# Tuning a nanobody against a Xylella fastidiosa SIS domain

The starting design is a 123-residue nanobody that sits across a helix and a neighbouring strand of its target, the SIS domain of glutamine--fructose-6-phosphate aminotransferase from Xylella fastidiosa.

Target sequence: AESVFRGITGIQILACGTSYYAGLTARYWIEAIAGLPCQVEIASEYRYRKAYVNPQHLVVTISQSGETLDTLEALKYAKALGHRHTLSICNAPDSAIPRISELICYTRAGPEIGVASTKAFTTQLVVLFQLAVALGVLRGA

Starting nanobody: QLQLQESGPGLVKPSETLSLTCTVSGGSINLALYLWSWIRQPPGKGLEWIGHIGFLGITNYNPSLENRVTISVDTSKNQFSLKLSSVTAADTAVYYCARDMFIRRRDEPFPYRGQGTLVTVSS

Predicted starting complex, target first:
């Protein structure tokens, strides 16, 4: 993950519903803390327009289930357009969106070794803030 | 060679506080991409996640335990610790500390964990 974060030149967030608004808030943190341009778009609109592509931009999807159809299809569209790096932020490790993503960040806590956790993260916002700080630290901002 | 080693008393009396420390060597605890976790396995049962702490000091705890759990970090000693208050016999388990990834590749291997230490709650 470190090499990806050091090499990207911008971020494209794709999400629906409440996750979209979490993305809009995170844009301010990413720009201020990480110094990266950040675009946030509703997944259903992104997948049906002629979108600009920069292969060095990180495509970030935000979902709870990892199964949101519009978000999954927008991610597929972004990959087909030539985006090379993808990050999925979601609560469901074995769901469709993380399955086709290069990088994964789960909003539910729990170790991979098969221990299920019911601890709710307070919000996607906490995870997105941590992402912005991690990007800033790794990129020297 | 990252290494995690649990330490603390192997026997704790009921109603007291279980206190364990994980010492991290071969790598720094203050890294942005990692979470530092406590996990336990009661006798004859599966693994149960207790909680973790991240590089910003942000903690998340298993809801079934959160009223009794504190996880903290001491970056100067490269250690993180667990306190579990008001223990009962049900808290008897092998306790593990672990490093997990905040952000990981889909195909990345399982998180690193320590050898484990048995803590028995008994009068």
């Amino acid at each position: 993950a470190e090499s990806v974060f050091r090499g990207i030149t911008g971020i494209q967030i794709l999400a629906c519903g409440t996750s979209y608004y979490a993305g809009l808030t995170a844009r301010y943190w990413i720009e201020a803390i990480a110094g990266l341009p950040c675009q946030v778009e509703i997944a259903s609109e992104y997948r049906y327009r002629k979108a600009y592509v920069n292969p060095q931009h990180l495509v970030v999807t935000i979902s709870q289930s990892g199964e949101t159809l519009d978000t999954l299809e927008a991610l597929k569209y972004a990959k087909a357009l030539g985006h090379r790096h993808t990050l999925s932020i979601c609560n469901a490790p074995d769901s469709a969106i993380p399955r086709i993503s290069e990088l994964i960040c789960y909003t539910r806590a729990g170790p991979e070794i098969g221990v299920a956790s019911t601890k709710a993260f307070t919000t996607q916002l906490v995870v997105l803030f941590q992402l912005a700080v991690a990007l800033g630290v790794l990129r020297g901002a | 060679q990252l290494q995690l080693q649990e330490s603390g008393p192997g026997l704790v009396k009921p109603s007291e506080t279980l206190s364990l420390t994980c010492t991290v060597s071969g790598g720094s605890i203050n890294l942005a991409l990692y979470l530092w976790s406590w996990i336990r396995q009661p006798p004859g049962k599966g693994l149960e996640w207790i909680g973790h702490i991240g590089f910003l000091g942000i903690t998340n705890y298993n809801p079934s335990l959160e009223n009794r759990v504190t996880i903290s970090v001491d970056t100067s000693k490269n250690q993180f610790s667990l306190k579990l208050s008001s223990v009962t016999a049900a808290d008897t388990a092998v306790y593990y500390c672990a490093r997990d990834m905040f952000i990981r590749r889909r195909d990345e291997p399982f998180p690193y964990r320590g050898q484990g230490t048995l803590v028995t709650v008994s009068s």

CDR1 and CDR2 rest on the helix carrying target Q130, V133 and A134, while CDR3 runs alongside target E102 to Y106. Numbering is sequential along each chain, with no antibody scheme, and residues are the nanobody's unless labelled as the target's. All structures and binding effects here are computed rather than measured.

## 1. R106K

In CDR3, R106 hydrogen-bonds to the backbone of target P93 and E102 and lies against target R99 and I104. With R106K, predicted binding holds steady, so the parent sequence, meaning the best design so far, is unchanged. The pose shifts and lysine bonds to the backbone of target R99 instead of P93, apparently a fair trade.

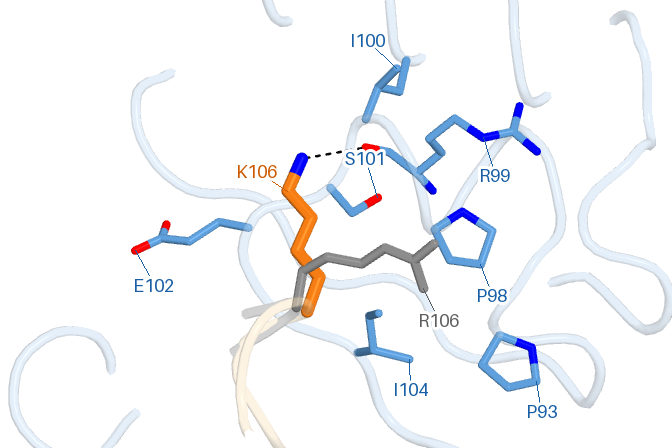
R106K near target P93, R99 and E102, with the old side chain gray, the new one orange and target residues blue. Each close-up shows one of several predicted models, with close polar atoms joined by dashes; the text goes by what most predictions agree on, which may be fewer bonds.

## 2. A32W + N60I + I103E

A32 in CDR1 touches target A134, N60 in CDR2 has no steady partner, and I103 in CDR3 nestles among target F5, L87, L103 and C105. These changes leave the nanobody an equally good binder in the prediction and are not kept. In a shifted pose, E103 touches only target A1 and F5. W32 reaches target Q130 and V137 and I60 meets target R108, possibly compensating.

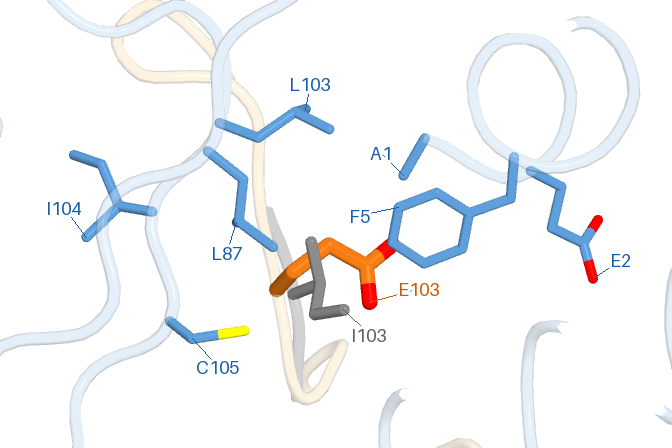
I103E near target F5, L87, L103 and C105.

## 3. F102L

F102 in CDR3 contacts target C105, V127, Q130 and L131. F102L is predicted to bind more tightly than the parent sequence and is carried forward. Leucine keeps only target C105 and Q130, but the pose shifts: W49 meets target R108, D100 forms a salt bridge with it, and N60 bonds to the backbone of target T107. The smaller side chain may let the nanobody settle better.

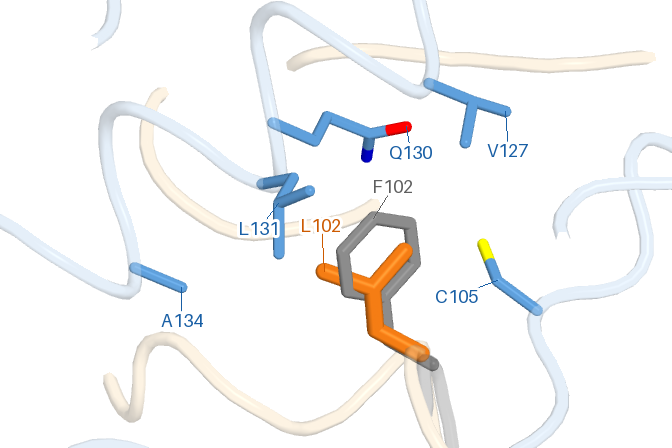
F102L among target C105, V127, Q130 and L131.

## 4. R104G

R104 in CDR3 pairs backbone to backbone with target I104. On R104G, predicted binding goes down, so arginine stays. The backbone bond survives, but F55 loses target V133 and L102 loses target C105. Glycine's flexibility may loosen the loop in this sequence context.

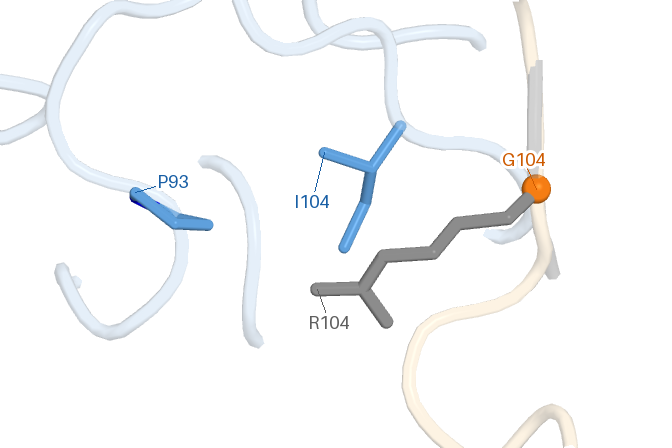
R104G beside target P93 and I104.

## 5. I58Q

I58 in CDR2 leans on target F129 and Q130. The I58Q change decreases the nanobody's predicted affinity and is dropped. Glutamine keeps target Q130 but loses the ring of target F129, which probably prefers a nonpolar neighbour.

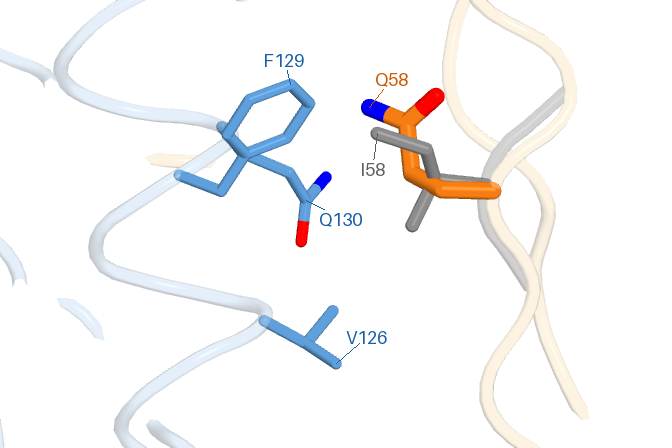
I58Q beside target F129 and Q130.

## 6. L33Y + F55M + R105I

L33 in CDR1 touches target E2, F5 and L138, F55 in CDR2 covers target V133 and V137, and R105 in CDR3 forms a salt bridge with target E102. The predicted affinity of this candidate trails far behind the parent sequence's, and it is discarded. No reliable pose emerges, so contacts cannot say which change is responsible.

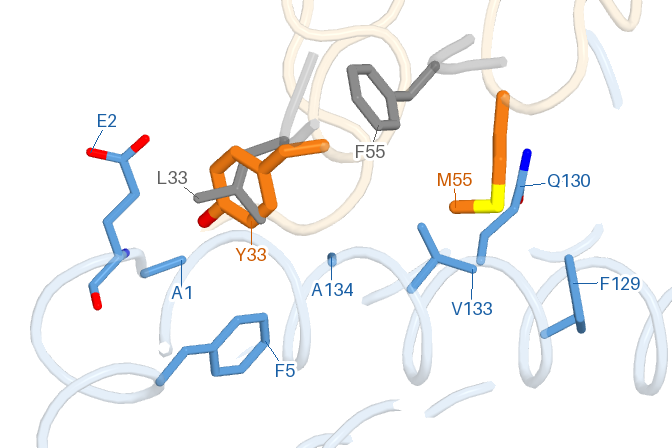
L33Y + F55M with target E2, F5, V133 and A134.

## 7. H52I + L102S + R106L

H52 in CDR2 grazes target R108, L102 touches target C105 and Q130, and R106 bonds to the backbone of target R99, S101 and E102. With these changes, predicted binding weakens sharply, and none is kept. The nanobody cannot be placed with confidence. Losing nonpolar packing at 102 or side-chain hydrogen bonds at 106 could matter, but neither is isolated.

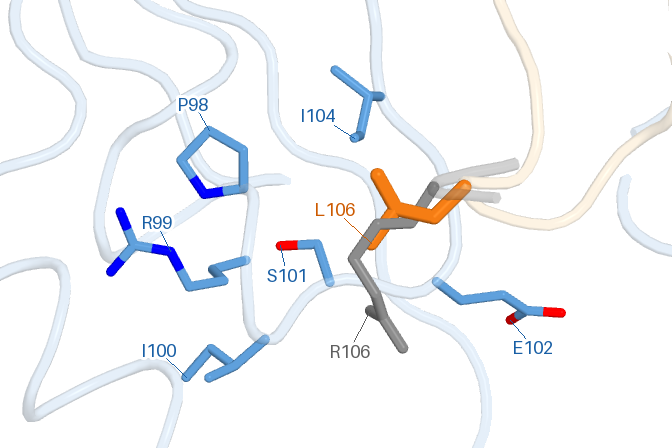
R106L with target R99, S101, E102 and I104.

## 8. L33I + N60Q + R105Y

L33 sits against target E2, F5 and L138, N60 bonds to target T107, and R105 pairs with target E102. This trio leaves an equally good predicted binder, so the parent sequence stands. I33 loses target F5, Q60 keeps its bond and adds target V126, and Y105 trades the salt bridge for contacts with target A1, E102 and L103. Gains and losses may cancel.

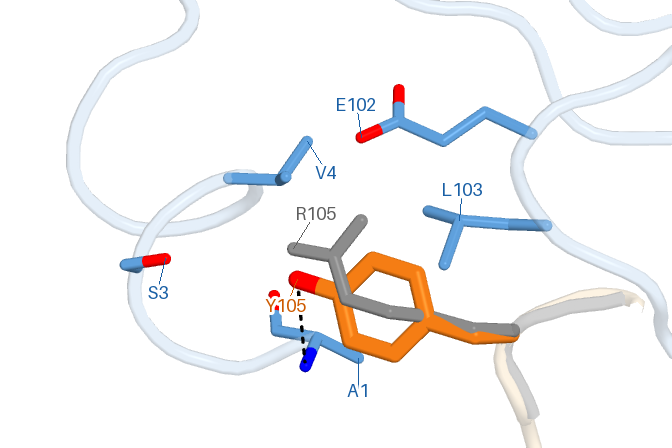
R105Y near target A1, E102 and L103.

## 9. L56I + R104F + R106A

L56 in CDR2 touches target V133, R104 pairs with target I104, and R106 bonds to the backbone around target S101. This candidate is flagged as looser than the parent sequence in the prediction and is set aside. F104 adds target Y106 and P111, but I56 and A106 only skim the surface. The links to target T107 and R108 also vanish, so the cost may be spread around.

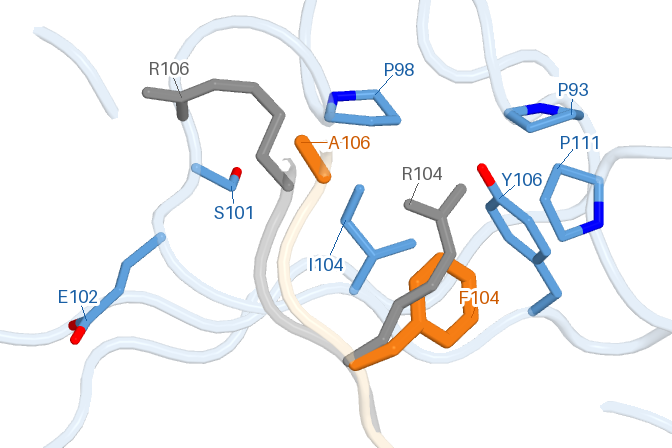
R104F + R106A near target E102, I104, Y106 and P111.

## 10. L56M + I58L + I103L

L56 rests on target V133, I58 on target F129 and Q130, and I103 in the patch around target F5 and L87. Predicted binding stays put, and the changes are not adopted. M56 and L58 keep the same partners, while the new leucine at 103 swaps target L103 for L131. These sites seem to tolerate similar nonpolar side chains.

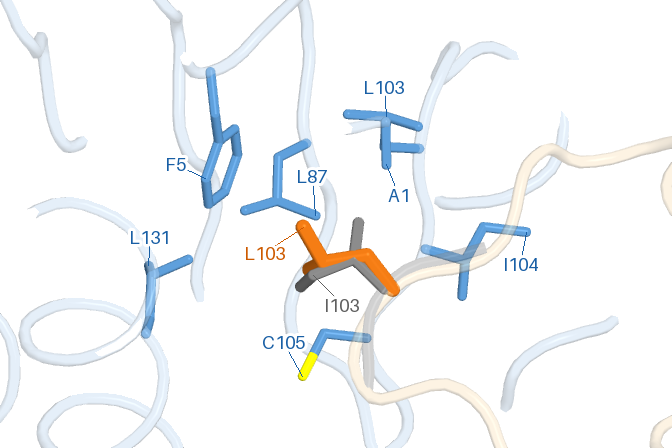
I103L among target F5, L87, C105 and L131.

## 11. R105L

R105 makes its salt bridge with target E102. The R105L change does not appreciably alter predicted affinity, so arginine remains. Leucine lies against target L103 instead, suggesting that packing can replace this charge pair.

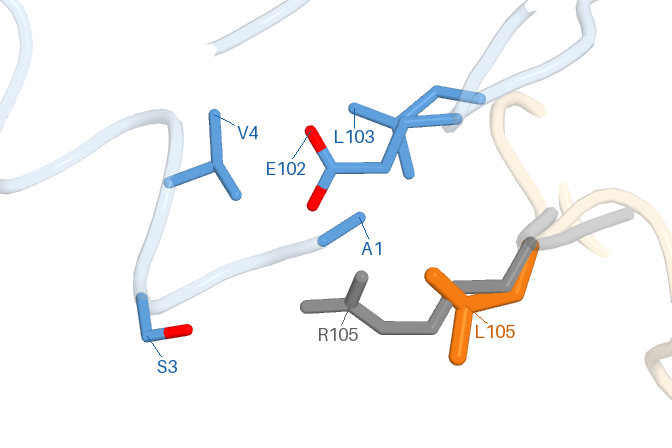
R105L beside target E102 and L103.

## 12. R106K

With L102 now in place, R106 bonds to the backbone of target R99, S101 and E102. The predicted affinity with R106K about equals that of the parent sequence, which is retained. Lysine still bonds to target R99 and touches target I104, so a long, positive hydrogen-bond donor may be enough.

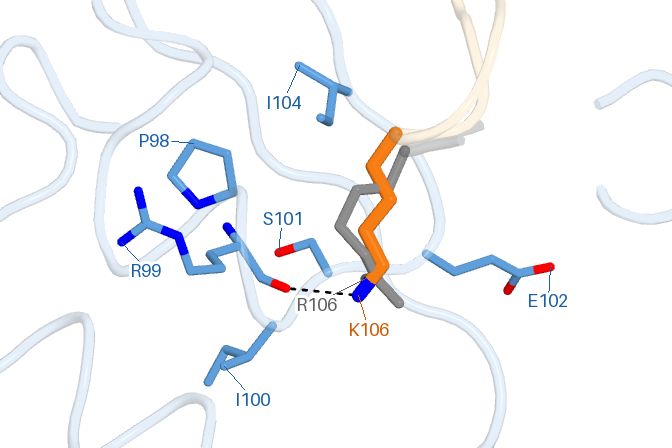
R106K near target R99, S101 and I104.

## 13. I103V

I103 contacts target A1, F5, L87, L103 and C105. With I103V, predicted binding improves, and valine joins the parent sequence. It keeps those partners except target C105. The contacts do not explain the gain, though a shorter branched side chain may fit more comfortably.

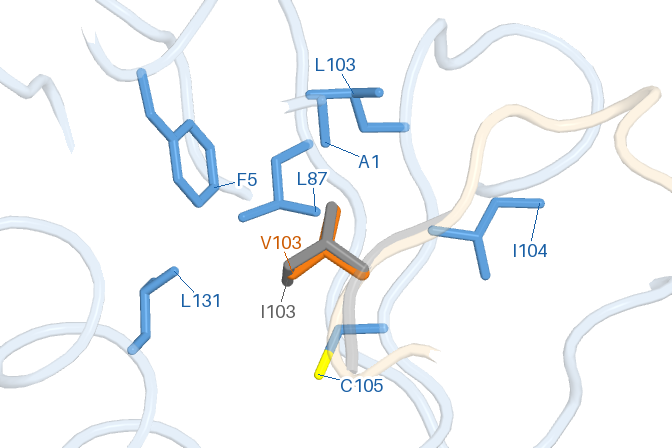
I103V among target F5, L87, L103 and C105.

## 14. L56Y

L56 lies on target V133. L56Y leaves the nanobody an equally good predicted binder and is not carried forward. Tyrosine touches the same residue, and its ring and hydroxyl apparently find nothing more to do.

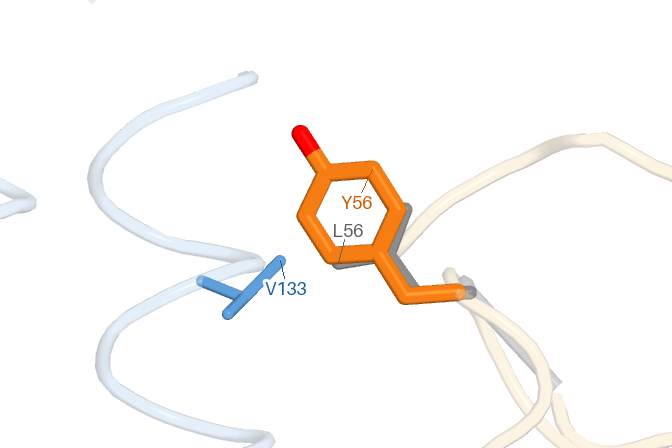
L56Y against target V133.

## 15. I58Q

I58 still contacts target F129 and Q130 now that V103 is present. I58Q is flagged as looser than the parent sequence in this prediction too, and is dropped. Glutamine again loses target F129, supporting the idea that nonpolar packing matters here.

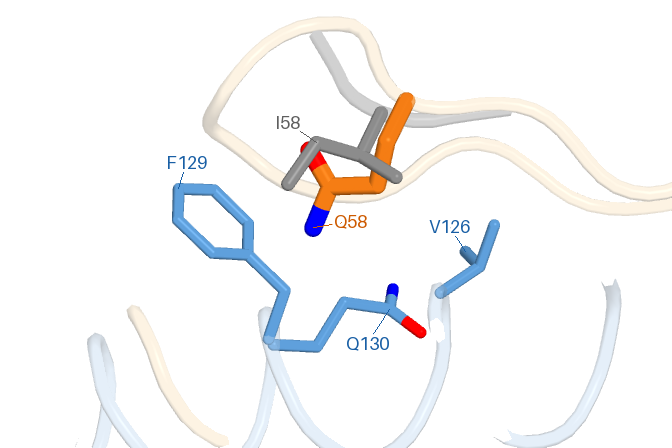
I58Q near target V126, F129 and Q130.

## 16. I58T

This candidate puts threonine where I58 meets target F129 and Q130. Predicted binding goes down, so isoleucine stays. Threonine keeps both partners and even hydrogen-bonds to target Q130, while L33 and R106 lose contacts elsewhere. The new bond probably cannot make up for the smaller nonpolar surface.

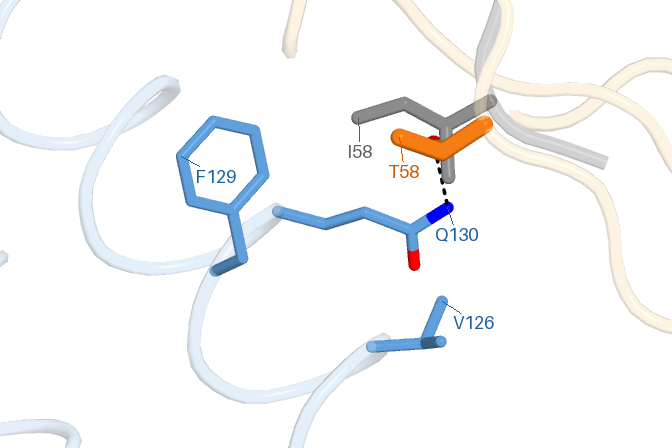
I58T near target V126, F129 and Q130.

## 17. L33F + R104G + P109L

L33 touches target E2, F5 and L138, R104 pairs with target I104, and P109 in CDR3 has no steady contact. Together, the changes slightly increase predicted affinity, and all enter the parent sequence. F33 adds target A134, G104 keeps the backbone bond, and L109 reaches target I104. Since R104G alone hurt an earlier parent sequence, the new packing may be offsetting it, but no single change can take the credit.

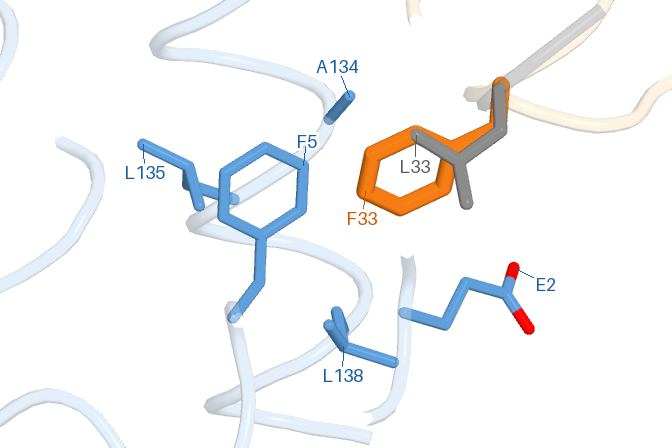
L33F among target E2, F5, A134 and L138.

## 18. L102F + V103I + R106P

L102 touches target Q130, and V103 touches target F5 and C105. R106 now bonds to the backbone of target P93 and P98 and forms a salt bridge with target D94. The predicted affinity of this combination trails the parent sequence's by a wide margin, and it is rejected.

F102 and I103 regain their starting contacts, but P106 keeps only target I104, and W49 and N60 lose target R108 and T107. Undoing earlier gains and installing proline, which cannot donate hydrogen bonds, may both contribute.

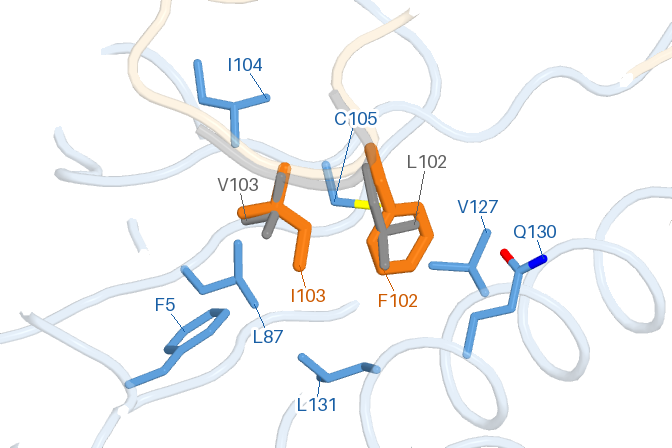
L102F + V103I near target F5, C105, Q130 and L131.

## The final design and what the target wants

The best design is candidate 17, carrying L33F + F102L + I103V + R104G + P109L. It is predicted to bind far better than the start, with moderate confidence in the modelled interface.

Final sequence: QLQLQESGPGLVKPSETLSLTCTVSGGSINLAFYLWSWIRQPPGKGLEWIGHIGFLGITNYNPSLENRVTISVDTSKNQFSLKLSSVTAADTAVYYCARDMLVGRRDELFPYRGQGTLVTVSS

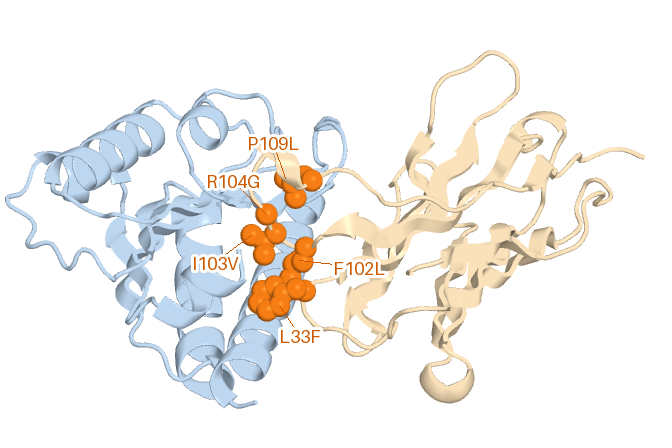
The final complex, with the target pale blue, the nanobody pale orange and side chains that differ from the start as orange spheres.

In CDR3, the predictions favor modest nonpolar side chains: leucine at 102 against target Q130, and valine at 103 against target F5 and C105. Each helps as a single change despite touching less of the target. Position 104 pairs with target I104 through its backbone, but glycine there is unfavorable alone. Position 106 suits arginine or lysine, which can reach the target's backbone, whereas the salt bridge at 105 is replaceable.

Along the target's helices, the predictions favor nonpolar cover from F33, F55, L56 and I58. Position 56 also accepts methionine or tyrosine, while 58 needs something like isoleucine or leucine against target F129. The contacts of W49 and N60 with target R108 and T107 look worth preserving.

The clearest thing to avoid is a polar side chain at 58. Serine at 102, alanine, leucine or proline at 106, and L33Y + F55M + R105I also accompany weaker predicted binding, though that evidence comes only from combined changes.